The target is a DUF4468 domain-containing protein from Bacteroidota: MKTLITLLYFSLLLPVATAAQSKQKAEKDFVNQLNSILKNSSEHDHWLQTGTMTIDSAFAINKAGILSLTVRHTDDDSSFVRARMEAPINKIQRIAYDLYLILEYKTDEVTVFKSATNSNELIEDHKTNYLHIGAPWPEDMKHQEKLQKLLDKLLVFYKN

The starting design is an 86-residue minibinder: GKIVVTPEEVLELAKDKSEKGRGNRRRLMKQIEKAVKAADEEDEIVTVEWEYEDEDGEIYNLVLETSKKAAKKLAKSILMDLPLGQ

Predicted structure:
């Protein structure tokens, strides 16, 4: 009796642990690709740039499933503003392109925080349904398709 | 024919959030970039010409004539007016 109950507990725990490891890998792969795009966009010299974008906090997913990043835009006179975006990973509808690579949502799930000029303090500014991945990006179907495939694998763990 | 537009009209047209709006913005921004890269001086007049698709699918040729400086400002304004920027 005790041996059968112990084996049942072990059998139930093993699939849960494997699923958690698979979810963690899918999240890591997705976040790594987001950060690759973010870094590349921050290093790309663009004809519209009159200043620089730098990364104060790279893309990360917290334990509550909230995806976040914080960027800094520094102008030619060394003045800066900061922007932070937070959004639930499990509500991303698709990867899109609209002058930027975008995480697109069905509803206004993205909370945008902004600083005043030359301030580090981030204050909630508005909500929106697009999360722009870094700076403006040339249209690039390969990066969009790869990111979409990684998203599809990740969202399996959230849809039911 | 060609339809001449002002920078203010272009900015308003660029606010369309539909899939056609995304296509129109993409075509516009490619032509602004081309015109800006070909111009040497900030006060040089550039001509930006692009195809615009309306809600019914009809294609128009829009023409903007403005300075290199104003074209760059327009492009920056379009980027700042997308859903993330205000």
């Amino acid at each position: 009796m005790k041996t059968l109950i112990t084996l049942l507990y072990f059998s139930l725990l093993l699939p849960v642990a494997t699923a958690a490891q698979s979810k963690q890998k899918a999240e890591k792969d997705f976040v790594n690709q987001l950060n690759s795009i973010l870094k590349n966009s921050s290093e790309h010299d663009h004809w519209l740039q009159t200043g620089t974008m730098t990364i104060d906090s790279a893309f990360a997913i917290n334990k509550a499933g909230i995806l976040s990043l914080t960027v800094r835009h520094t102008d030619d006179d060394s003045s800066f503003v900061r922007a932070r975006m937070e959004a639930p990973i499990n509500k991303i509808q698709r990867i899109a392109y609209d002058l930027y690579l975008i995480l697109e949502y069905k509803t206004d799930e993205v909370t945008v925080f902004k600083s005043a000029t030359n301030s580090n303090e981030l204050i909630e500014d508005h909500k929106t349904n697009y999360l722009h991945i870094g700076a403006p990006w040339p249209e690039d179907m390969k990066h969009q398709e790869k990111l979409q495939k990684l998203l599809d694998k990740l969202l399996v763990f959230y849809k039911n | 024919g060609k339809i001449v537009v002002t920078p203010e009209e272009v900015l308003e047209l660029a606010k369309d959030k539909s899939e056609k709006g995304r296509g129109n913005r993409r075509r516009l921004m490619k032509q602004i970039e081309k015109a800006v890269k070909a111009a040497d001086e900030e006060d040089e007049i550039v001509t930006v010409e692009w195809e615009y698709e309306d809600e019914d699918g009809e294609i128009y040729n829009l023409v903007l004539e403005t300075s290199k400086k104003a074209a760059k400002k327009l492009a920056k304004s379009i980027l700042m007016d997308l859903p993330l920027g205000q």

The site combines the target's loop residues Trp47, Leu48, Asp98, Leu99, Tyr100, Pro136 and Glu139 with strand residues including Arg94, Tyr97, Glu104, Tyr130 and His132. The binder meets it with helices 2 and 3. All structures and effects here come from prediction, and none from binding measurements.

Trial 1 makes the replacements R25L and E33L in the binder's helix 2 and is predicted to weaken binding greatly. In the starting design, Arg25 forms a salt bridge with the target's Asp98, and Glu33 lies against its Trp47. Leucine cannot keep that charge pairing, a possible reason the variant has no reliable placement.

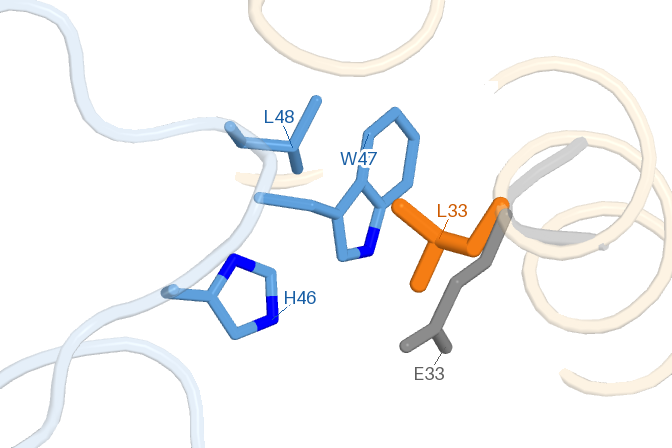
E33L overlaid on the earlier pose near target Trp47 and Leu48, with the old side chain gray, the new one orange and target residues blue. Here and below, any dashes link polar atoms that lie close in one sampled model; the text follows the consensus of the predictions, so the two can differ.

Trial 2 combines R22H and K37R in helix 2 with L84Y in helix 3, and is predicted to be deleterious. His22 hydrogen-bonds to target Asp98 and Tyr130 but lacks arginine's salt bridges to Asp98 and Glu104. Arg37 only grazes target Trp47, and Tyr84 retains target His132 while losing Met85 and Val112. Any of these losses could matter.

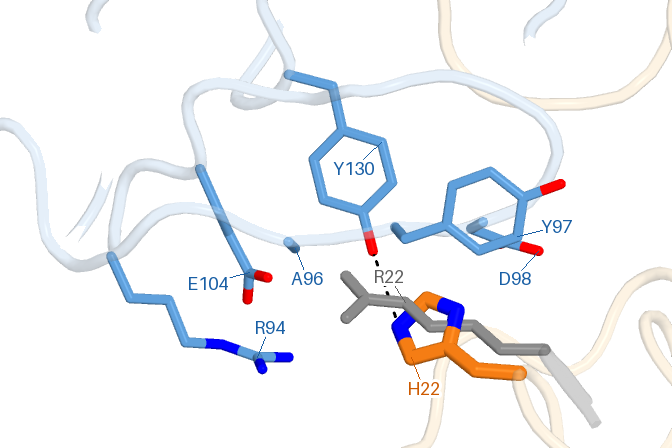
R22H beside target Asp98, Glu104 and Tyr130.

In trial 3, R25F and V36T in helix 2 join A75W in helix 3, and predicted binding diminishes sharply. No dependable pose emerges. The bridge to target Asp98 is again impossible, and tryptophan may be too bulky where Ala75 fits against target Trp47 and Leu48.

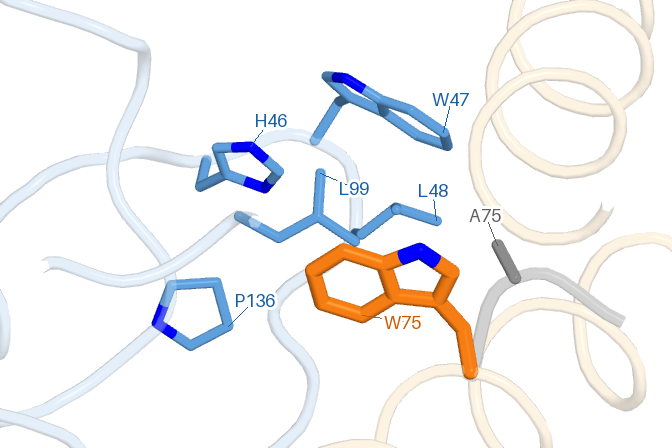
A75W near target Trp47, Leu48 and Leu99.

Trial 4, with R22Y, E33M and V36T, is predicted to be strongly deleterious. Tyr22 rests against target Tyr97 and Asp98 without arginine's salt bridges. Met33 still meets target Trp47, and Met29 now does too, but Thr36, Ile32 and Ala75 lose it, suggesting a loosened hydrophobic patch.

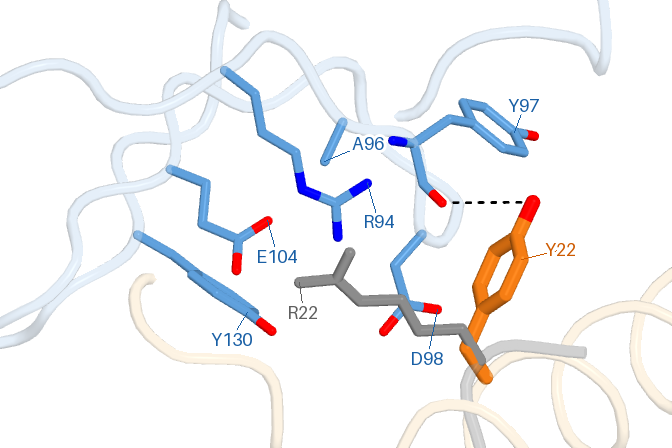
R22Y beside target Tyr97, Asp98 and Glu104.

Trial 5 introduces R25N, E33F and, in the binder's tail, Q86N; together they are predicted to weaken binding severely. The placement is uncertain, so the new contacts cannot be read. Gln86 only brushes target Lys114 beforehand, making the lost Arg25 charge or the bulky Phe33 likelier causes.

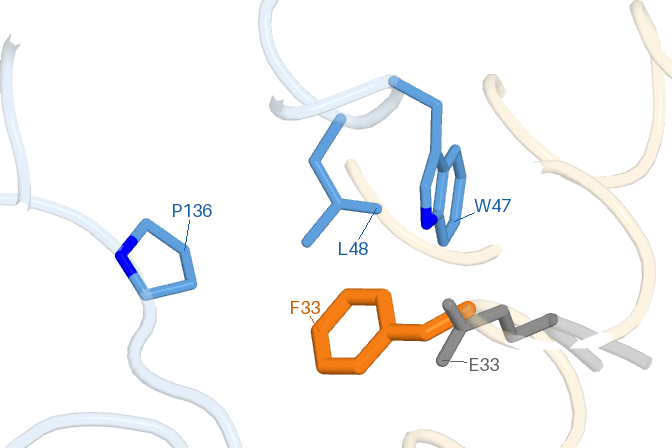
E33F near target Trp47, Leu48 and Pro136.

Trial 6 brings R26I and K30R in helix 2 and E55A in a loop, and is predicted to boost binding. Ile26 gives up arginine's salt bridge to target Glu139 but stays against Tyr97, plausibly a good partner for a hydrophobic side chain. Arg30 maintains lysine's bridge to Glu139, and position 55 has no lasting target contact either way. Credit cannot be divided, and all three carry forward in the running best.

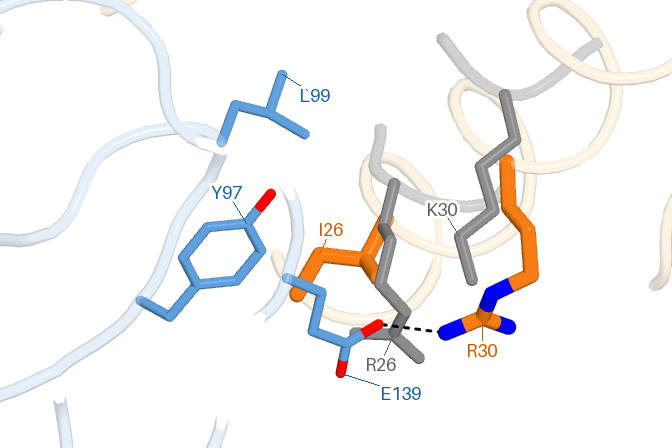
R26I and K30R with target Tyr97, Leu99 and Glu139.

Trial 7 tests R30K and Q86P and is predicted to be neutral. Either positive residue pairs with target Glu139. Pro86 exchanges glutamine's hydrogen bonds around target His73, Lys114 and Gly134 for a backbone bond to His73 and close contact with His73 and Gly134. The running best is unchanged.

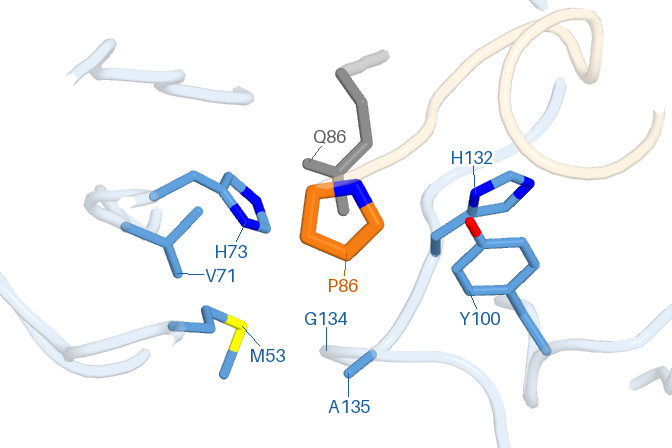
Q86P near target His73 and Gly134, with the old binder overlaid on the new pose.

In trial 8, R25Q and the loop replacements K17Q and G85H are predicted to diminish binding greatly. The complex cannot be modelled with confidence. Lys17 and Gly85 previously just skim the target near Tyr130, so suspicion falls on removing the Arg25 bridge to target Asp98.

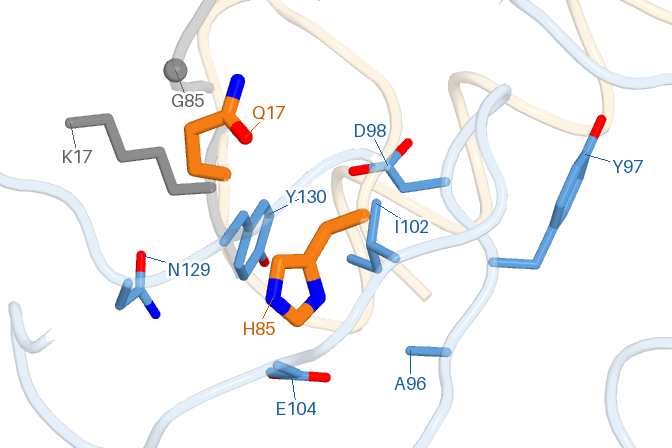
G85H and K17Q overlaid on the earlier pose, with target Tyr97, Asp98 and Tyr130.

Trial 9 makes I32V, L79H and Q86E, and is predicted to weaken binding. Val32 still meets target Trp47. In helix 3, His79 keeps leucine's target neighbors Leu48, Leu99, Tyr100 and Pro136, though a polar ring probably suits them less. Glu86 loses glutamine's hydrogen bonds, and binder Leu82 and Leu84 slip off target Tyr100 and His132, respectively.

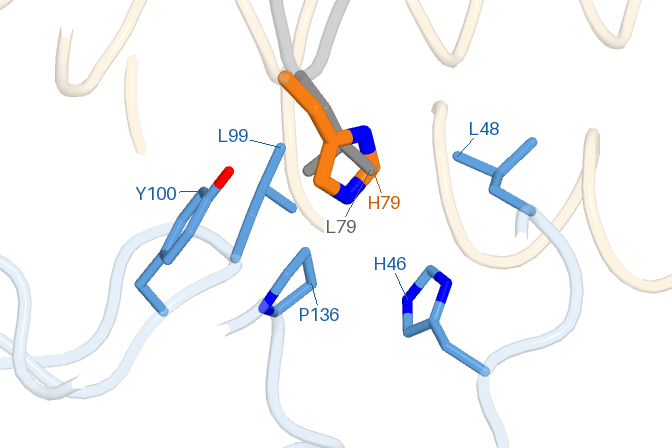
L79H among target Leu48, Leu99, Tyr100 and Pro136.

For trial 10, the helix 3 replacements A75N, I78T and L84R are predicted to be highly deleterious. The binder shifts: Asn75 only skims target Leu48, Thr78 loses a faint contact with target Leu99, and Arg84 abandons target Tyr100 and His132. Polar side chains appear poorly matched to this largely nonpolar surface.

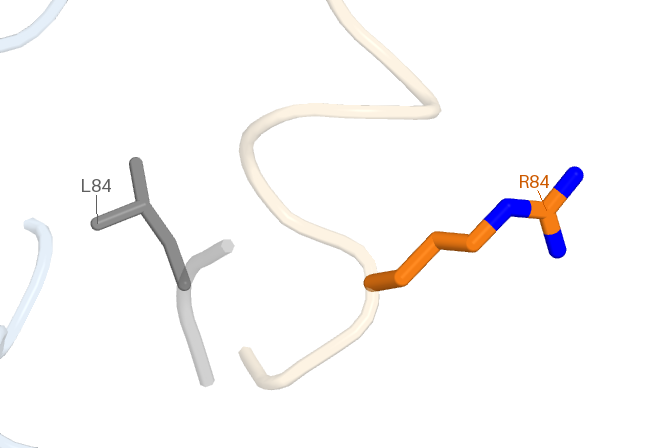
L84R, with the old binder overlaid on the new pose and no target residue near enough to draw.

Trial 11 applies R22Q, I32L and I78K, and predicted binding weakens substantially. Gln22 hydrogen-bonds to the backbone of target Tyr97 but cannot reproduce arginine's salt bridges. Leu32 hardly reaches target Trp47, and Lys78 finds no stable partner. The binder moves, also breaking its Glu19 bridge to target Arg94.

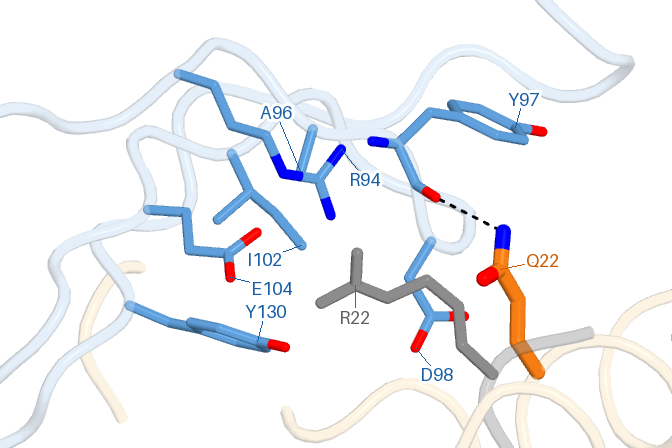
R22Q beside target Tyr97, Asp98 and Glu104.

Trial 12 groups R25Q, A75L and L79K and is predicted to diminish binding severely. Without a trustworthy pose, the explanation is tentative: the bridge to target Asp98 goes, position 75 grows, and a charge replaces Leu79 amid hydrophobic target residues.

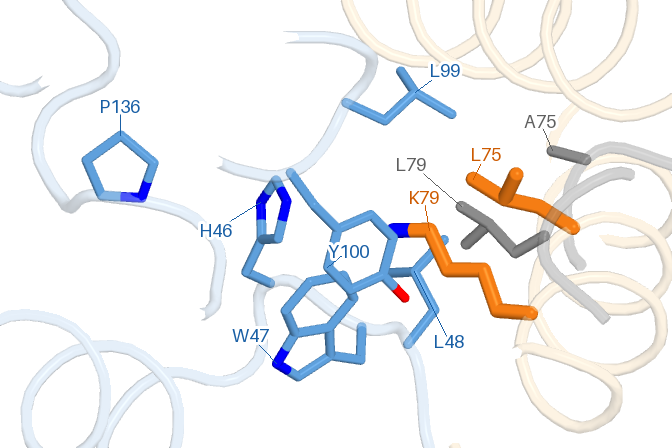
L79K and A75L near target Trp47, Leu48, Leu99 and Tyr100.

Trial 13 pairs R22W with Q86P and is predicted to strengthen binding. Trp22 trades arginine's salt bridges for a fit against target Arg94, Ala96, Asp98 and Tyr130. Its broad ring may cover this patch better than histidine, tyrosine or glutamine, while avoiding arginine's repulsion with Arg94. Pro86 makes no persistent contact and featured in the neutral trial 7, so Trp22 is the likelier contributor. Elsewhere, binder Val36 moves from target Trp47 to Leu48. Both replacements enter the running best.

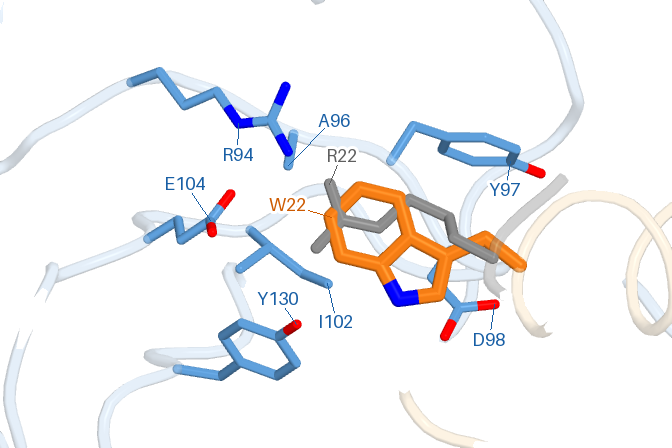
R22W beside target Arg94, Ala96, Asp98 and Tyr130.

In trial 14, R30L and L79A are predicted to be very deleterious. The binder's position becomes uncertain. Leu30 cannot form a salt bridge with target Glu139, and Ala79 is probably too small to fill leucine's space among target Trp47, Leu99 and Pro136.

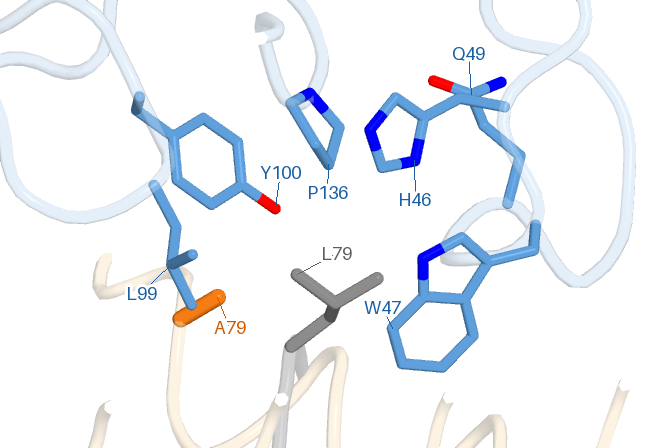
L79A near target Trp47, Leu99, Tyr100 and Pro136.

Trial 15 changes helix 3 with A75L, L79R and L82G, which are predicted to weaken binding drastically. The binder adopts another pose, with Leu75 and Arg79 near target Thr50 and Gly82 hydrogen-bonded through the backbone to target Lys114. These contacts apparently cannot replace the former hydrophobic ones with target Leu48, Leu99 and Tyr100.

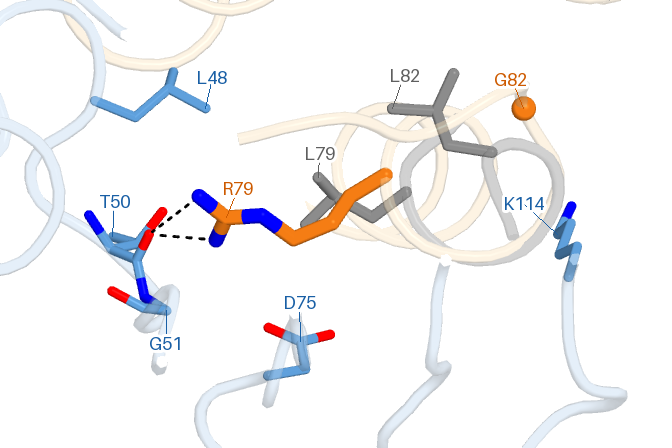
L79R and L82G near target Thr50, Gly51 and Lys114, with the old binder overlaid on the new pose.

Trial 16 carries E19A in helix 2 with A75S and L82M, and predicted binding diminishes steeply. No convincing placement is found. Ala19 forfeits the salt bridge to target Arg94, while the other replacements alter side chains that meet target Leu48, Leu99 and Tyr100; their effects cannot be separated.

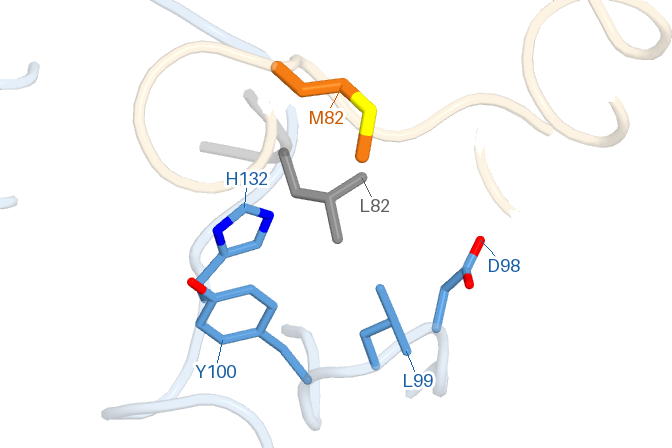
L82M near target Leu99, Tyr100 and His132.

Trial 17 combines R30K with P83V and L84I at the end of helix 3, and is predicted to be beneficial. Lys30 preserves the contacts with target Trp47 and Glu139. Val83 adds target Tyr100 to proline's contact with His132. Whereas Leu84 only grazes the target, Ile84 settles against its His73 and Lys114, with a backbone hydrogen bond to the latter. Binder Met80 also reaches His73, although Leu82 leaves target Leu99. A better-seated helix end may explain the gain, and all three join the running best.

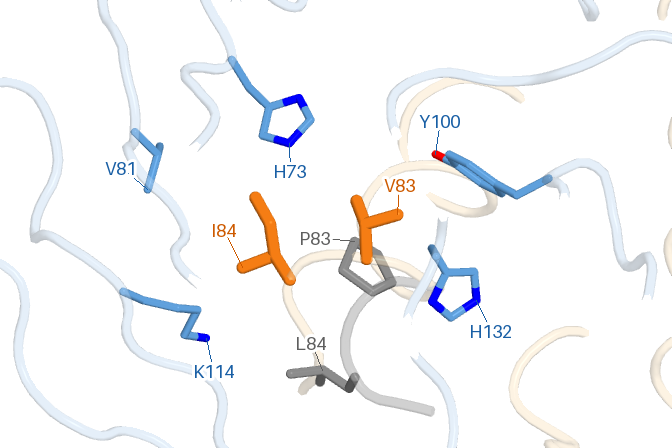
L84I and P83V with target His73, Tyr100, Lys114 and His132, the old binder overlaid on the new pose.

Trial 18 makes M29L and K30R in helix 2 along with L79F, and is predicted to weaken binding greatly. The pose is unreliable. Arginine is tolerated at position 30 in earlier designs, so the likelier problem is reshaping Met29 or Leu79, which both fit against target Trp47 and Leu99.

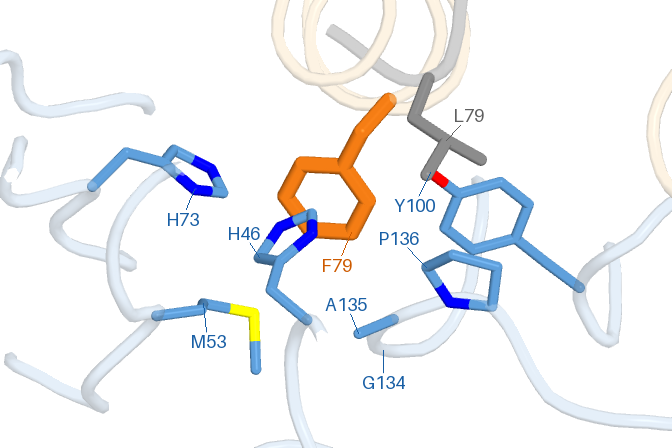
L79F near target His73, Tyr100 and Pro136.

The best design overall comes from trial 17. It carries R22W, R26I, E55A, P83V, L84I and Q86P, with Lys30 restored, and is predicted to bind far better than the start, through a confidently modelled interface.

Its sequence is: GKIVVTPEEVLELAKDKSEKGWGNRIRLMKQIEKAVKAADEEDEIVTVEWEYEDADGEIYNLVLETSKKAAKKLAKSILMDLVIGP

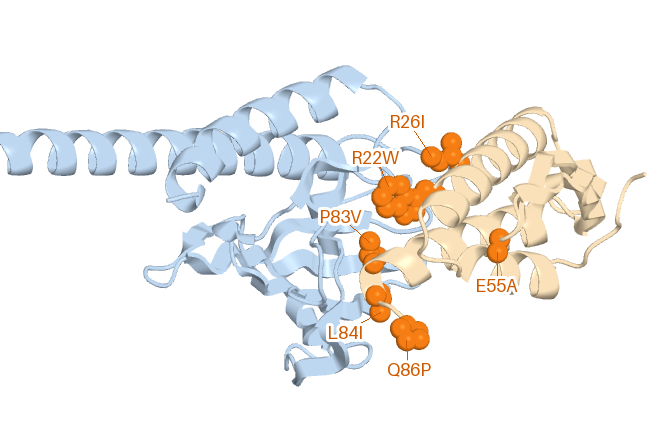
The final complex, with the target pale blue, the binder pale orange and side chains that differ from the start as orange spheres.

For this target, the predictions favor a hydrophobic center bordered by complementary charges. The binder's Met29 and Leu79 meet target Trp47 and Leu99, its small Ala75 fits against Leu48, and its Leu82 covers Tyr100. Around them, the favored binder residues are tryptophan at 22 against the target's Arg94 and Tyr130, isoleucine at 26 against Tyr97, and branched hydrophobic side chains at 83 and 84 near His132, His73 and Lys114. The predictions also favor keeping binder Glu19 opposite target Arg94, Arg25 opposite Asp98, and lysine or arginine at 30 opposite Glu139. They disfavor removing the charge at 25, enlarging Ala75, replacing Leu79 and putting polar residues on the contact face of helix 3, although each of these was tested only alongside other replacements.